Side-chain changes in a minibinder designed against D-ribose pyranase

The target was D-ribose pyranase from Actinomycetes.

Target sequence: MIHPDVLEALARVGHKGRILVADALYSTATIVGPRCRVVHIGLCAGYPTVPEAVRTLHRAIALEEVCRMLPESGRTDHDVHREVDALLPGAATAHSWIPRGEFYAAARSEDVALCLATGDVRRFANVLLTVGGVRA

Starting binder sequence: HERRRLARQALRLLARELRGAGPFLAEQFRRAGLEVTEERVEQSFNLILAVYGLSLGAAFGVPADELDADLEALRRTRRRSALEAYREYERRRR

A model of the two together, with the target as the first chain:
């Protein structure tokens, strides 16, 4: 059941790596790094959402940063944004917003070892998560 | 409700399989040039459960939040077993 390639990617993420949590329309064939492992977790349109996947990860591991794609409108209060904000209060997790092109460049970098491809159909849902260390 | 029960059963079987995953994780860290520590084994175990929990939930049509309690219980119980398997493997390897 456990695929060795996915386990290898999970080991790399555990060393302060990043996880891309992508919406259903994200081009995982082209806008991920060559060593990034894509795990498809989408069941159907709308499920799971990106925030639902983030919630599961947040309960399991420490997340020190969430990086989001800034819409060209400048709005950061879409429903999907509010849902992530509620899950990751800024006191515990650093929040950043970068332009679309910079987001795609970051998503292709070598430190993004894992991508979770969700069923979220909303715009602006994609996030990059930086895994933090386990705190004593 | 039937789908949730099947997802729970599959998740428990996965967690049992992960009981012996410590040595495999240690080998992956070594291949990547990373120091093998209990912290890294623990974090990798927690991440594996989360990722496969989401994947199994999707496969059985179960929302992730309906598996929260099961995932939490497995993190507490099976994390220690994975560390014990790693320690035993390291002792025999020497």
């Amino acid at each position: 059941m456990i695929h060795p390639d996915v386990l290898e990617a999970l080991a790399r993420v555990g060393h302060k790596g990043r996880i891309l949590v992508a919406d259903a329309l994200y081009s995982t064939a082209t806008i991920v790094g060559p060593r990034c492992r894509v795990v498809h977790i989408g069941l159907c349109a709308g499920y799971p959402t990106v925030p639902e996947a983030v919630r599961t990860l947040h309960r399991a591991i420490a997340l020190e940063e969430v990086c989001r794609m800034l819409p060209e409108s400048g709005r950061t209060d879409h429903d999907v944004h509010r849902e992530v904000d509620a899950l990751l209060p800024g006191a515990a997790t650093a929040h950043s917003w970068i332009p679309r092109g910079e987001f795609y460049a970051a998503a292709r970098s070598e430190d993004v070892a894992l991508c979770l491809a969700t069923g979220d159909v909303r715009r602006f849902a994609n996030v990059l998560l930086t895994v933090g260390g386990v705190r004593a | 409700h039937e789908r949730r029960r099947l997802a729970r059963q599959a998740l428990r079987l996965l967690a049992r399989e992960l009981r012996g995953a410590g040595p495999f994780l240690a080998e992956q860290f070594r291949r990547a040039g990373l120091e093998v520590t209990e912290e890294r084994v623990e974090q990798s175990f927690n991440l594996i459960l989360a990722v496969y929990g989401l994947s199994l939930g999707a496969a059985f049509g179960v929302p992730a939040d309906e598996l929260d309690a099961d995932l939490e219980a497995l993190r507490r119980t099976r994390r220690r077993s994975a560390l014990e398997a790693y320690r035993e493997y390291e002792r025999r390897r020497r």

All structures and effects described here were computed by a structure prediction model, not measured, and real binding may differ.

Design 1 made the changes G20F and Y52M in the starting binder. G20, in a loop, had no steady contact with the target, while Y52, in helix 3, packed on target V6. Predicted affinity was essentially unchanged, and the starting binder remained the running best. F20 made no contact either, and M52 lay against target I2. Binder L25 gained target A11, while binder L14 and L18 left target I2 and binder F24 left target P4. Hydrophobic contacts seem to have been traded without net gain.

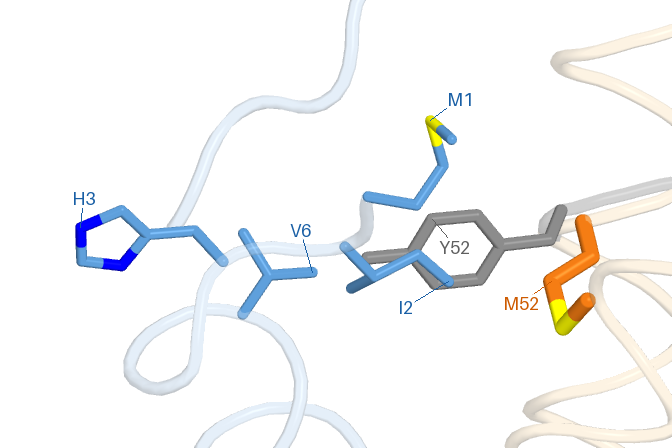
Y52M near target M1, I2, H3 and V6, with the old side chain in gray, the new one in orange and target residues in blue. Each close-up shows one of several predicted models, with close polar atoms joined by dashes; a bond that most other predictions lack is treated as absent in the text.

Design 2 combined E39K and A64V. Binder E39 packed on target V134, and the backbone of binder A64 hydrogen-bonded to target Y47. The pair was predicted to be harmless but brought no advantage, and was not kept. Both contacts survived, and V64 also reached target T56. The charge reversal at 39 was probably tolerated because lysine, like glutamate, can lay an aliphatic stem against valine.

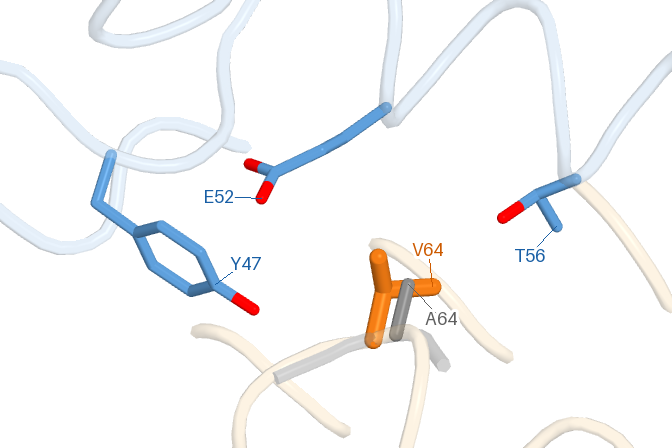
A64V beside target Y47, E52 and T56.

Design 3 introduced E39L, R40I and D68K. Besides the contact of binder E39 with target V134, these involved binder R40, which packed on and hydrogen-bonded to target H15, and binder D68, which formed salt bridges with target R55 and R59. Predicted binding was far weaker. The model could not place the binder with confidence. Isoleucine lacks a side-chain hydrogen-bond donor and lysine would be repelled by the arginines, although neither effect was isolated.

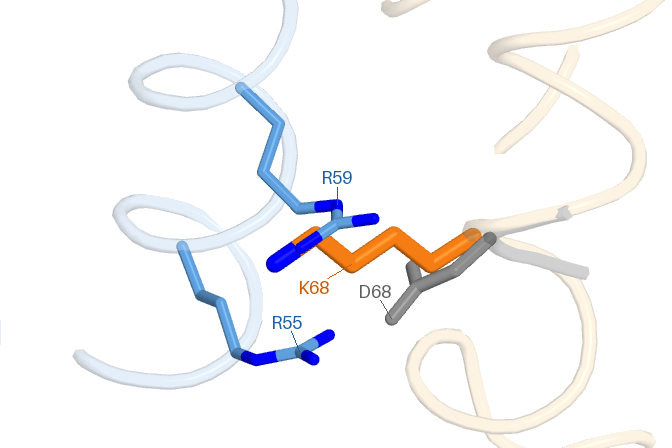
D68K laid onto the earlier pose, with target R55 and R59.

Design 4 carried E42P and A50M, both in helix 3. E42 had no lasting target contact, and A50 grazed target T56, L57 and A60. Predicted affinity was much lower, and no reliable binding pose emerged. Proline may have disrupted the main contact helix, or methionine may have been too large for the space facing the target helix.

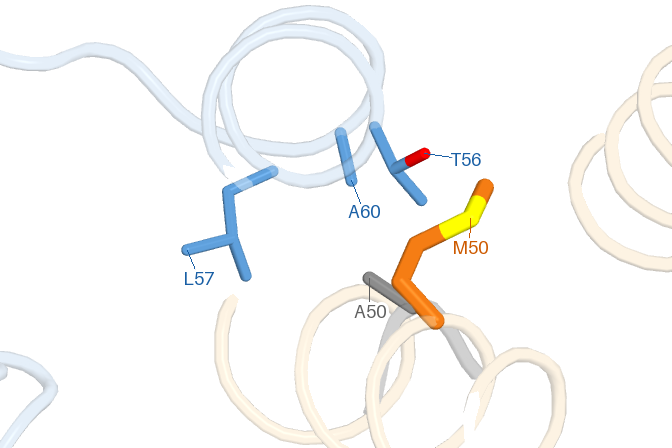
A50M beside target T56, L57 and A60.

Design 5 comprised L14R, N46R and A69P. Binder L14 packed on target I2, binder N46 packed on target A60 and hydrogen-bonded to its backbone, and A69 had no steady contact. Together the changes were predicted to be helpful, and this became the running best. R46 preserved both interactions with A60, R14 just reached target M1, and P69 stayed clear of the target. Binder F24 lost target P4, and binder V51 lost target V39 and L116. Arginine suits the free backbone carbonyls at the end of a helix, but the contacts did not explain the gain.

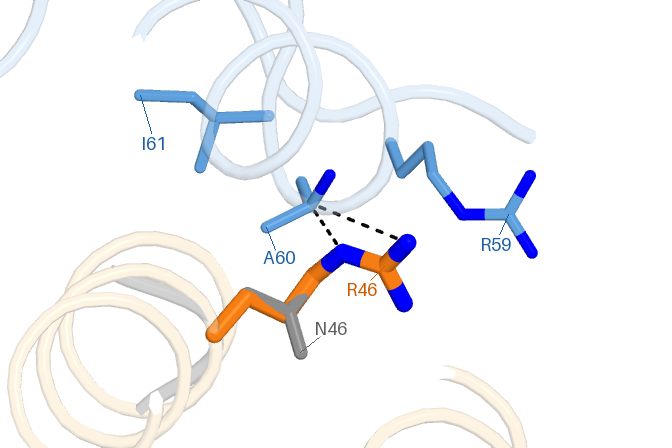
N46R with target R59, A60 and I61.

Design 6 applied R14M, L18D and D68Y to design 5. Binder R14 brushed target M1, L18 had no steady contact at this stage, and D68 paired with target R55 and R59. Predicted binding was considerably weaker. M14 packed on M1, D18 made no contact, and Y68 lay against R59 and hydrogen-bonded to its backbone. Binder D65 took up a salt bridge with R55, while binder R46 lost its bond to target A60. As in design 3, removal of the carboxylate at 68 was a plausible but unproven cause.

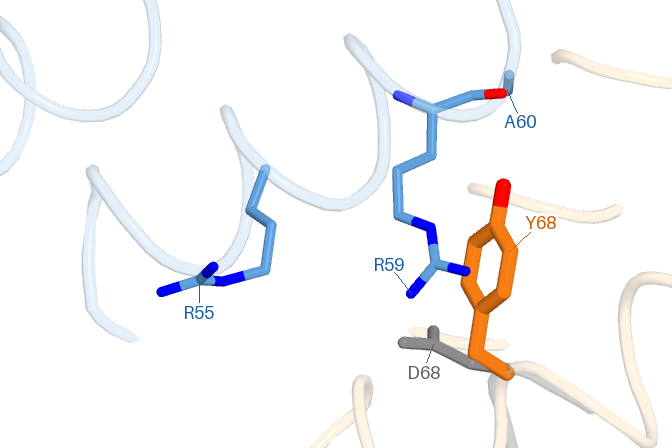
D68Y with target R55, R59 and A60.

Design 7 shortened two side chains with Q28A and L56A. Binder Q28, in helix 2, made only glancing contact with target E8 and A11, and binder L56 had no steady contact. Predicted affinity was higher, so both changes entered the running best. A28 packed on target L7, while A56 remained out of contact. Binder Q43 lost its hydrogen bond to the target G14 backbone, and binder A58 no longer packed on target I41. A small nonpolar residue may have let helix 2 settle against L7, though the credit could not be divided between the changes.

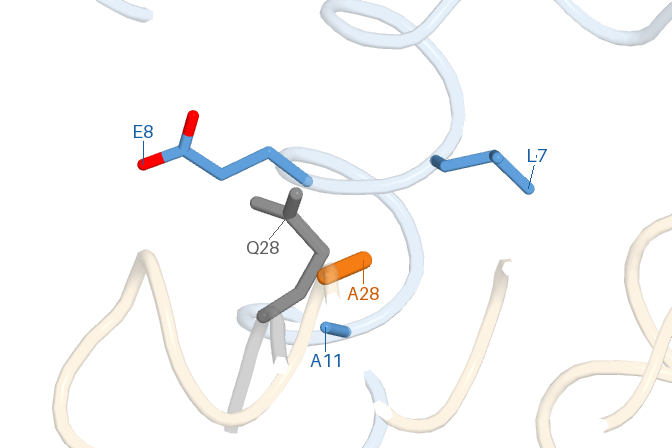
Q28A facing target L7, E8 and A11.

Design 8 had the single change A58G, late in helix 3. The alanine lightly touched target I41, L43, C44, Y47 and P48. Stronger binding was predicted, and the glycine was carried forward. G58 formed a backbone-to-backbone hydrogen bond with target C44, and binder Q43 regained its bond to target G14. Removing the methyl group probably let the main chain approach the target loop closely enough to bond, outweighing the usual cost of glycine in a helix.

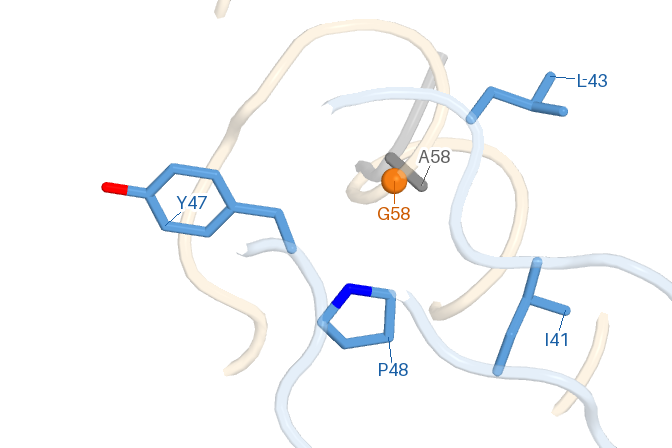
A58G near target I41, L43, Y47 and P48.

Design 9 paired Q43N with R46K. Binder Q43 hydrogen-bonded to the target G14 backbone and packed on target V134, while binder R46 bonded to and packed on target A60. Predicted affinity was lower, leaving design 8 as the running best. N43 kept these contacts, packed on G14 and added a bond to the target G132 backbone, but K46 retained only its packing. Binder E39 and S44 gained bonds to the backbones of target V134 and L10, and binder E42 packed on V134, whereas binder L34 lost its packing and R40 its hydrogen bond at target H15. The new bonds apparently did not make up for the losses at A60 and H15.

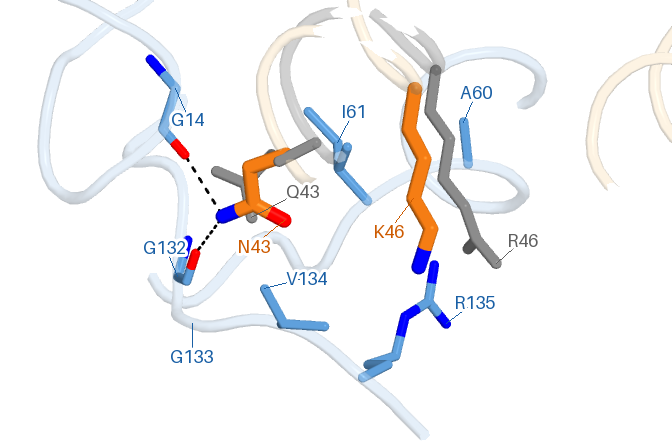
Q43N and R46K with target G14, A60, I61 and G132 to R135.

Design 10 contained E17G, G61R and A64E. Binder E17 packed on target M1 and I2 and hydrogen-bonded to their backbones, loop residue G61 skimmed target C44 and Y47, and binder A64 packed on target E52. The combination was predicted to be very harmful. With the binding pose uncertain, the cause could only be guessed. G17 gave up a hold on the target's N terminus, R61 added bulk to a close-fitting loop, and E64 would have brought like charges together.

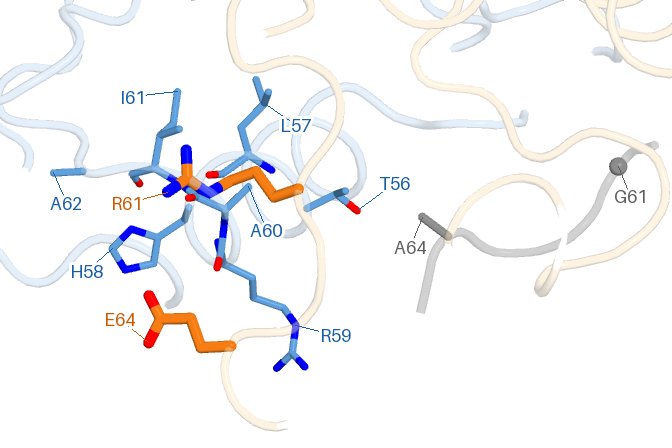
A64E and G61R laid onto the earlier pose, with target T56 to A62 drawn.

Design 11 made the changes E39V and S55E in helix 3. Binder E39 rested on target V134, and binder S55 lay at the edge of contact with target V39 and I41. Predicted binding was far weaker, and the binder had no dependable placement. Glutamate at 55 may have pushed a charge against these hydrophobic residues. Valine at 39 is also a poorer helix former than the glutamate or the lysine tolerated in design 2.

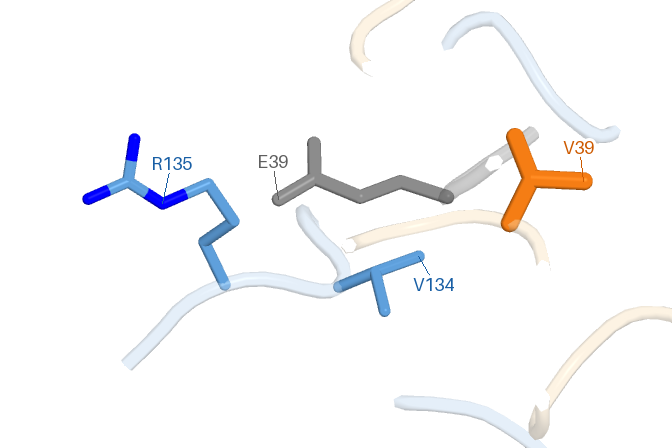
E39V laid onto the earlier pose, with target V134 and R135.

Design 12 introduced L25I and I48A. Binder L25 brushed target L7, and binder I48 packed on target I2 and L10. Predicted affinity was higher, and this design replaced design 8 as the running best. I25 still only brushed L7, and A48 kept just a light contact with L10. Binder R46 gained a hydrogen bond to the target R59 backbone, while binder Q43 lost its bond to target G14. Less bulk at 48 may have allowed helix 3 to seat differently, but I48A was not tested alone.

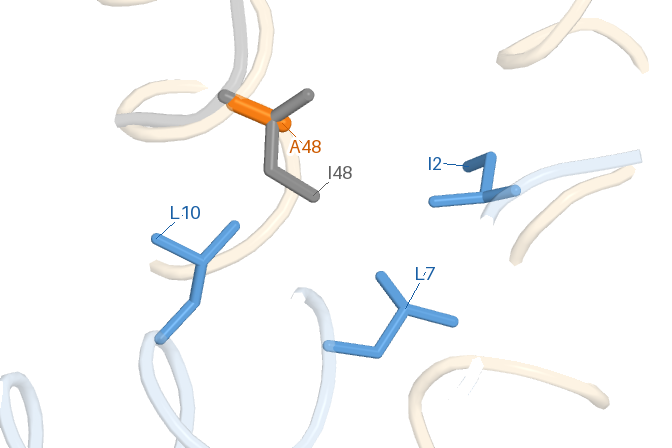
I48A facing target I2, L7 and L10.

Design 13 revisited A64V on its own. The alanine, in helix 4, packed on target E52. Predicted affinity stayed about level, and the change was not retained. V64 packed on target T56 and hydrogen-bonded to E52 through its backbone, while binder L47 and D68 lost packing on target V13 and R59, respectively. Consistent with design 2, this site seemed to accept either small nonpolar residue.

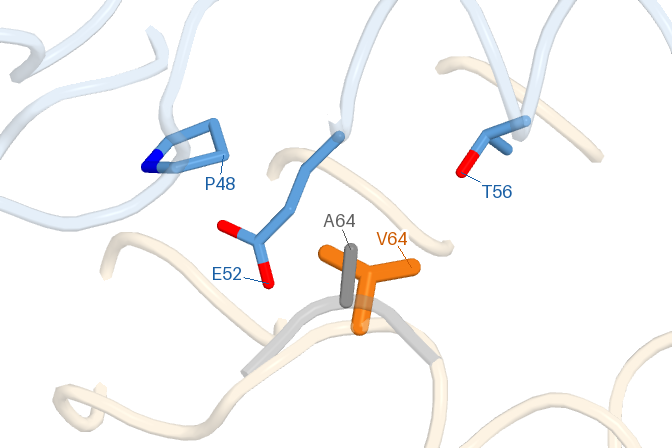
A64V with target P48, E52 and T56.

Design 14 changed only A73R, at a helix 4 position with no steady target contact. The change was predicted to be harmless, and design 12 remained the running best. The arginine did not engage the target either, which probably explains the lack of effect, although binder A64 gained a backbone hydrogen bond to target E52.

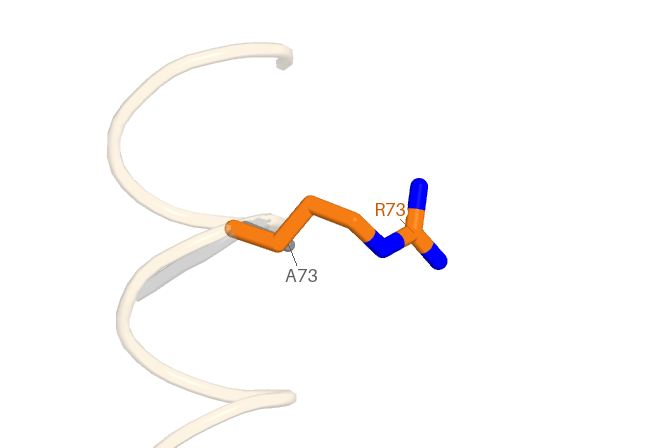
A73R, with no target residue near enough to be drawn.

Design 15 combined F24E, L54F and L71Q. Binder F24 packed on target M1, binder L54 sat among target I41, P48, A53 and T56, and binder L71 grazed T56. Predicted affinity was much lower. The model found no convincing pose. A phenyl ring may have overfilled the pocket at 54, and the two polar replacements removed hydrophobic surface that could have supported either the interface or the fold.

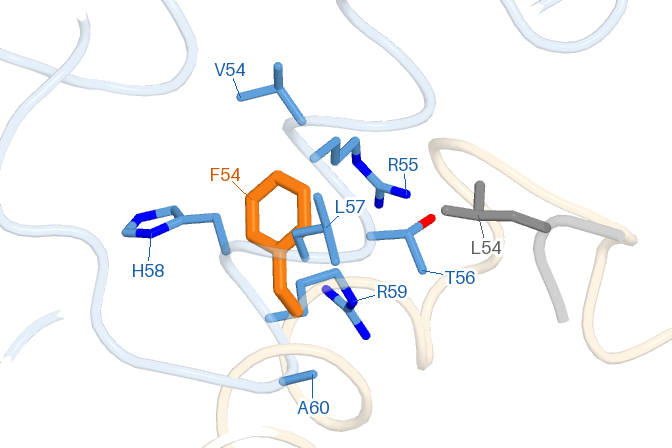
L54F laid onto the earlier pose, with target V54 to A60 drawn.

Design 16 placed tyrosines at two positions, F29Y and G58Y. Binder F29 packed on target A11, and binder G58 shared a backbone hydrogen bond with target C44. Much weaker binding was predicted. Y29 still packed on A11, but Y58 exchanged the C44 bond for packing on target I41, G42 and L43. Other contacts shifted, with gains at target H15, V131 and V134 and losses at target A11, R59 and L116. Given design 8, the bulk at 58 was the likelier cause.

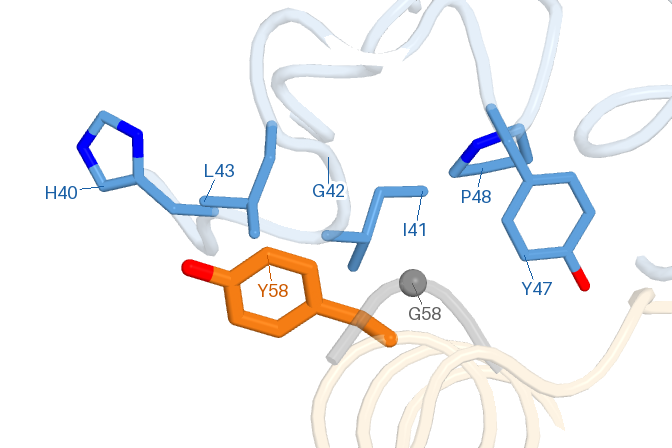
G58Y with target H40 to L43, Y47 and P48.

Design 17 had the single change A21L in helix 2, where the alanine made slight contact with target I2. It was predicted to be very harmful. Leucine touched I2 no more closely, binder E17 stopped packing on I2, and binder R46 lost its bond to the target R59 backbone. The larger side chain may have disturbed the packing of the binder's own helices, but the contacts hardly accounted for so large an effect.

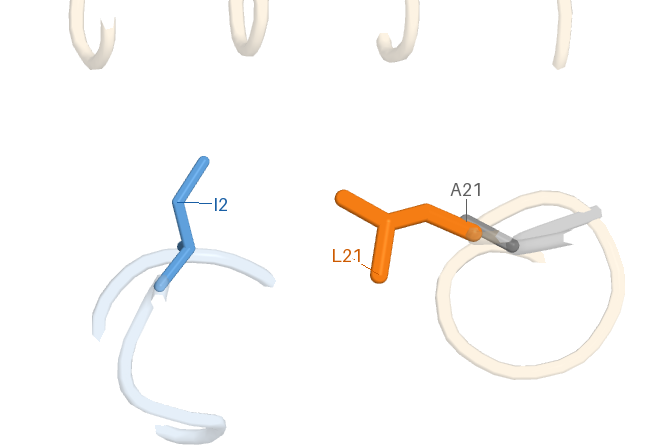
A21L beside target I2.

Design 18 carried R46K, G61E and E72Q. Binder R46 hydrogen-bonded to the backbones of target R59 and A60, binder G61 skimmed target C44 and Y47, and binder E72 just reached R59. Predicted binding was far weaker, with no well-defined pose. Lysine cannot bridge two carbonyls as readily as arginine, and it had lost the A60 bond in design 9. Both charges had now accompanied large losses at 61, suggesting a need for glycine's size or flexibility, though neither was tested alone.

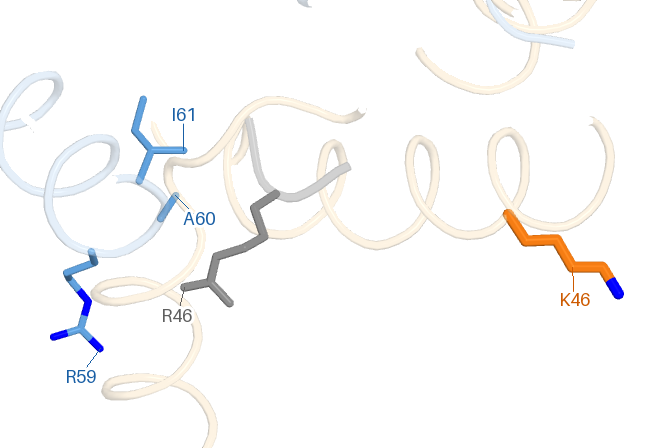
R46K laid onto the earlier pose, with target R59, A60 and I61.

Design 19 made G58Y by itself, replacing the glycine whose backbone bonded to target C44. Predicted affinity was much lower, and the change was discarded. Y58 again packed on target I41, G42 and L43 without the C44 bond. Binder Q43 and L47 gained contacts, but binder L34, V51 and L54 lost target A11, L116 and P48, respectively. This change alone was thus enough for a loss like that of design 16, probably because the ring held the binder backbone away from the target loop.

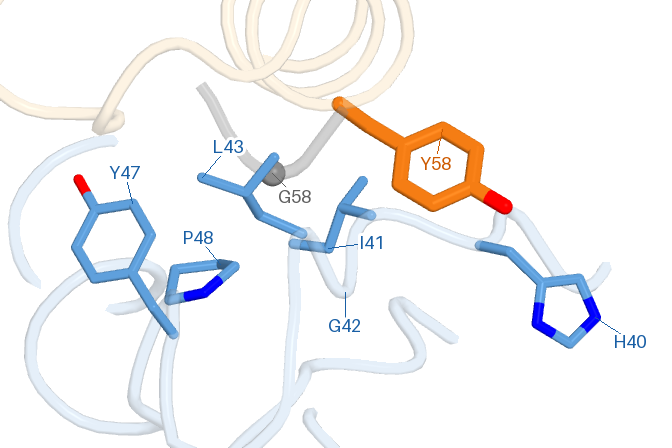
G58Y alone, with target H40 to L43, Y47 and P48.

The best binder overall was design 12, carrying L14R, L25I, Q28A, N46R, I48A, L56A, A58G and A69P. Its predicted binding was far stronger than that of the starting binder, and its interface was modelled with confidence.

Final binder sequence: HERRRLARQALRLRARELRGAGPFIAEAFRRAGLEVTEERVEQSFRLALAVYGLSAGGAFGVPADELDPDLEALRRTRRRSALEAYREYERRRR

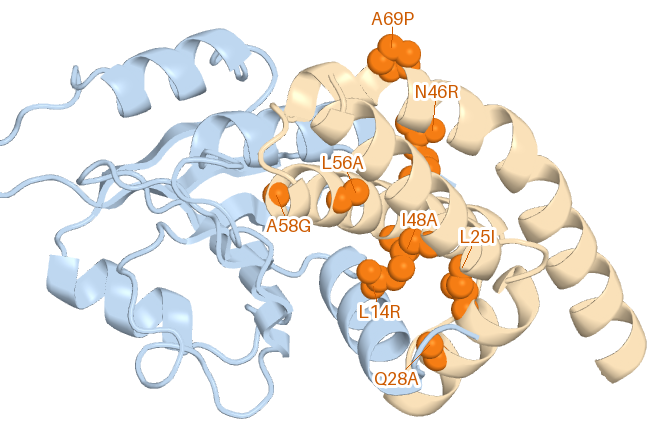
The final complex, with the target in pale blue, the binder in pale orange and side chains that differ from the start as orange spheres.

For this target, the predictions favored a closely seated helix 3 with aliphatic side chains at its center: binder L47 on target L10, V13 and I61, binder V51 on target L116, and binder L54 among target I41, P48, A53 and T56. Nonpolar binder residues L18, F24, A28, F29 and L34 covered the target's N-terminal stretch from M1 to H15. The clearest preference was for glycine at binder position 58, bonded to the target C44 backbone, where single changes ranked it above both alanine and tyrosine. Designs with alanine at 28 and 48 were also favored, although each carried a second change.

Around this core, the favored polar residues were binder R46 at the backbones of target R59 and A60, binder D68 between target R55 and R59, binder R40 at target H15, and binder Q43 at the target G132 backbone. Binder position 39 tolerated glutamate or lysine, and 64 alanine or valine. The predictions argued against tyrosine at 58 and leucine at 21. On the weaker evidence of combined changes, they also disfavored extra bulk at 50, 54 and 61, a charge at 55, proline within helix 3, lysine at 46 and loss of the carboxylate at 68.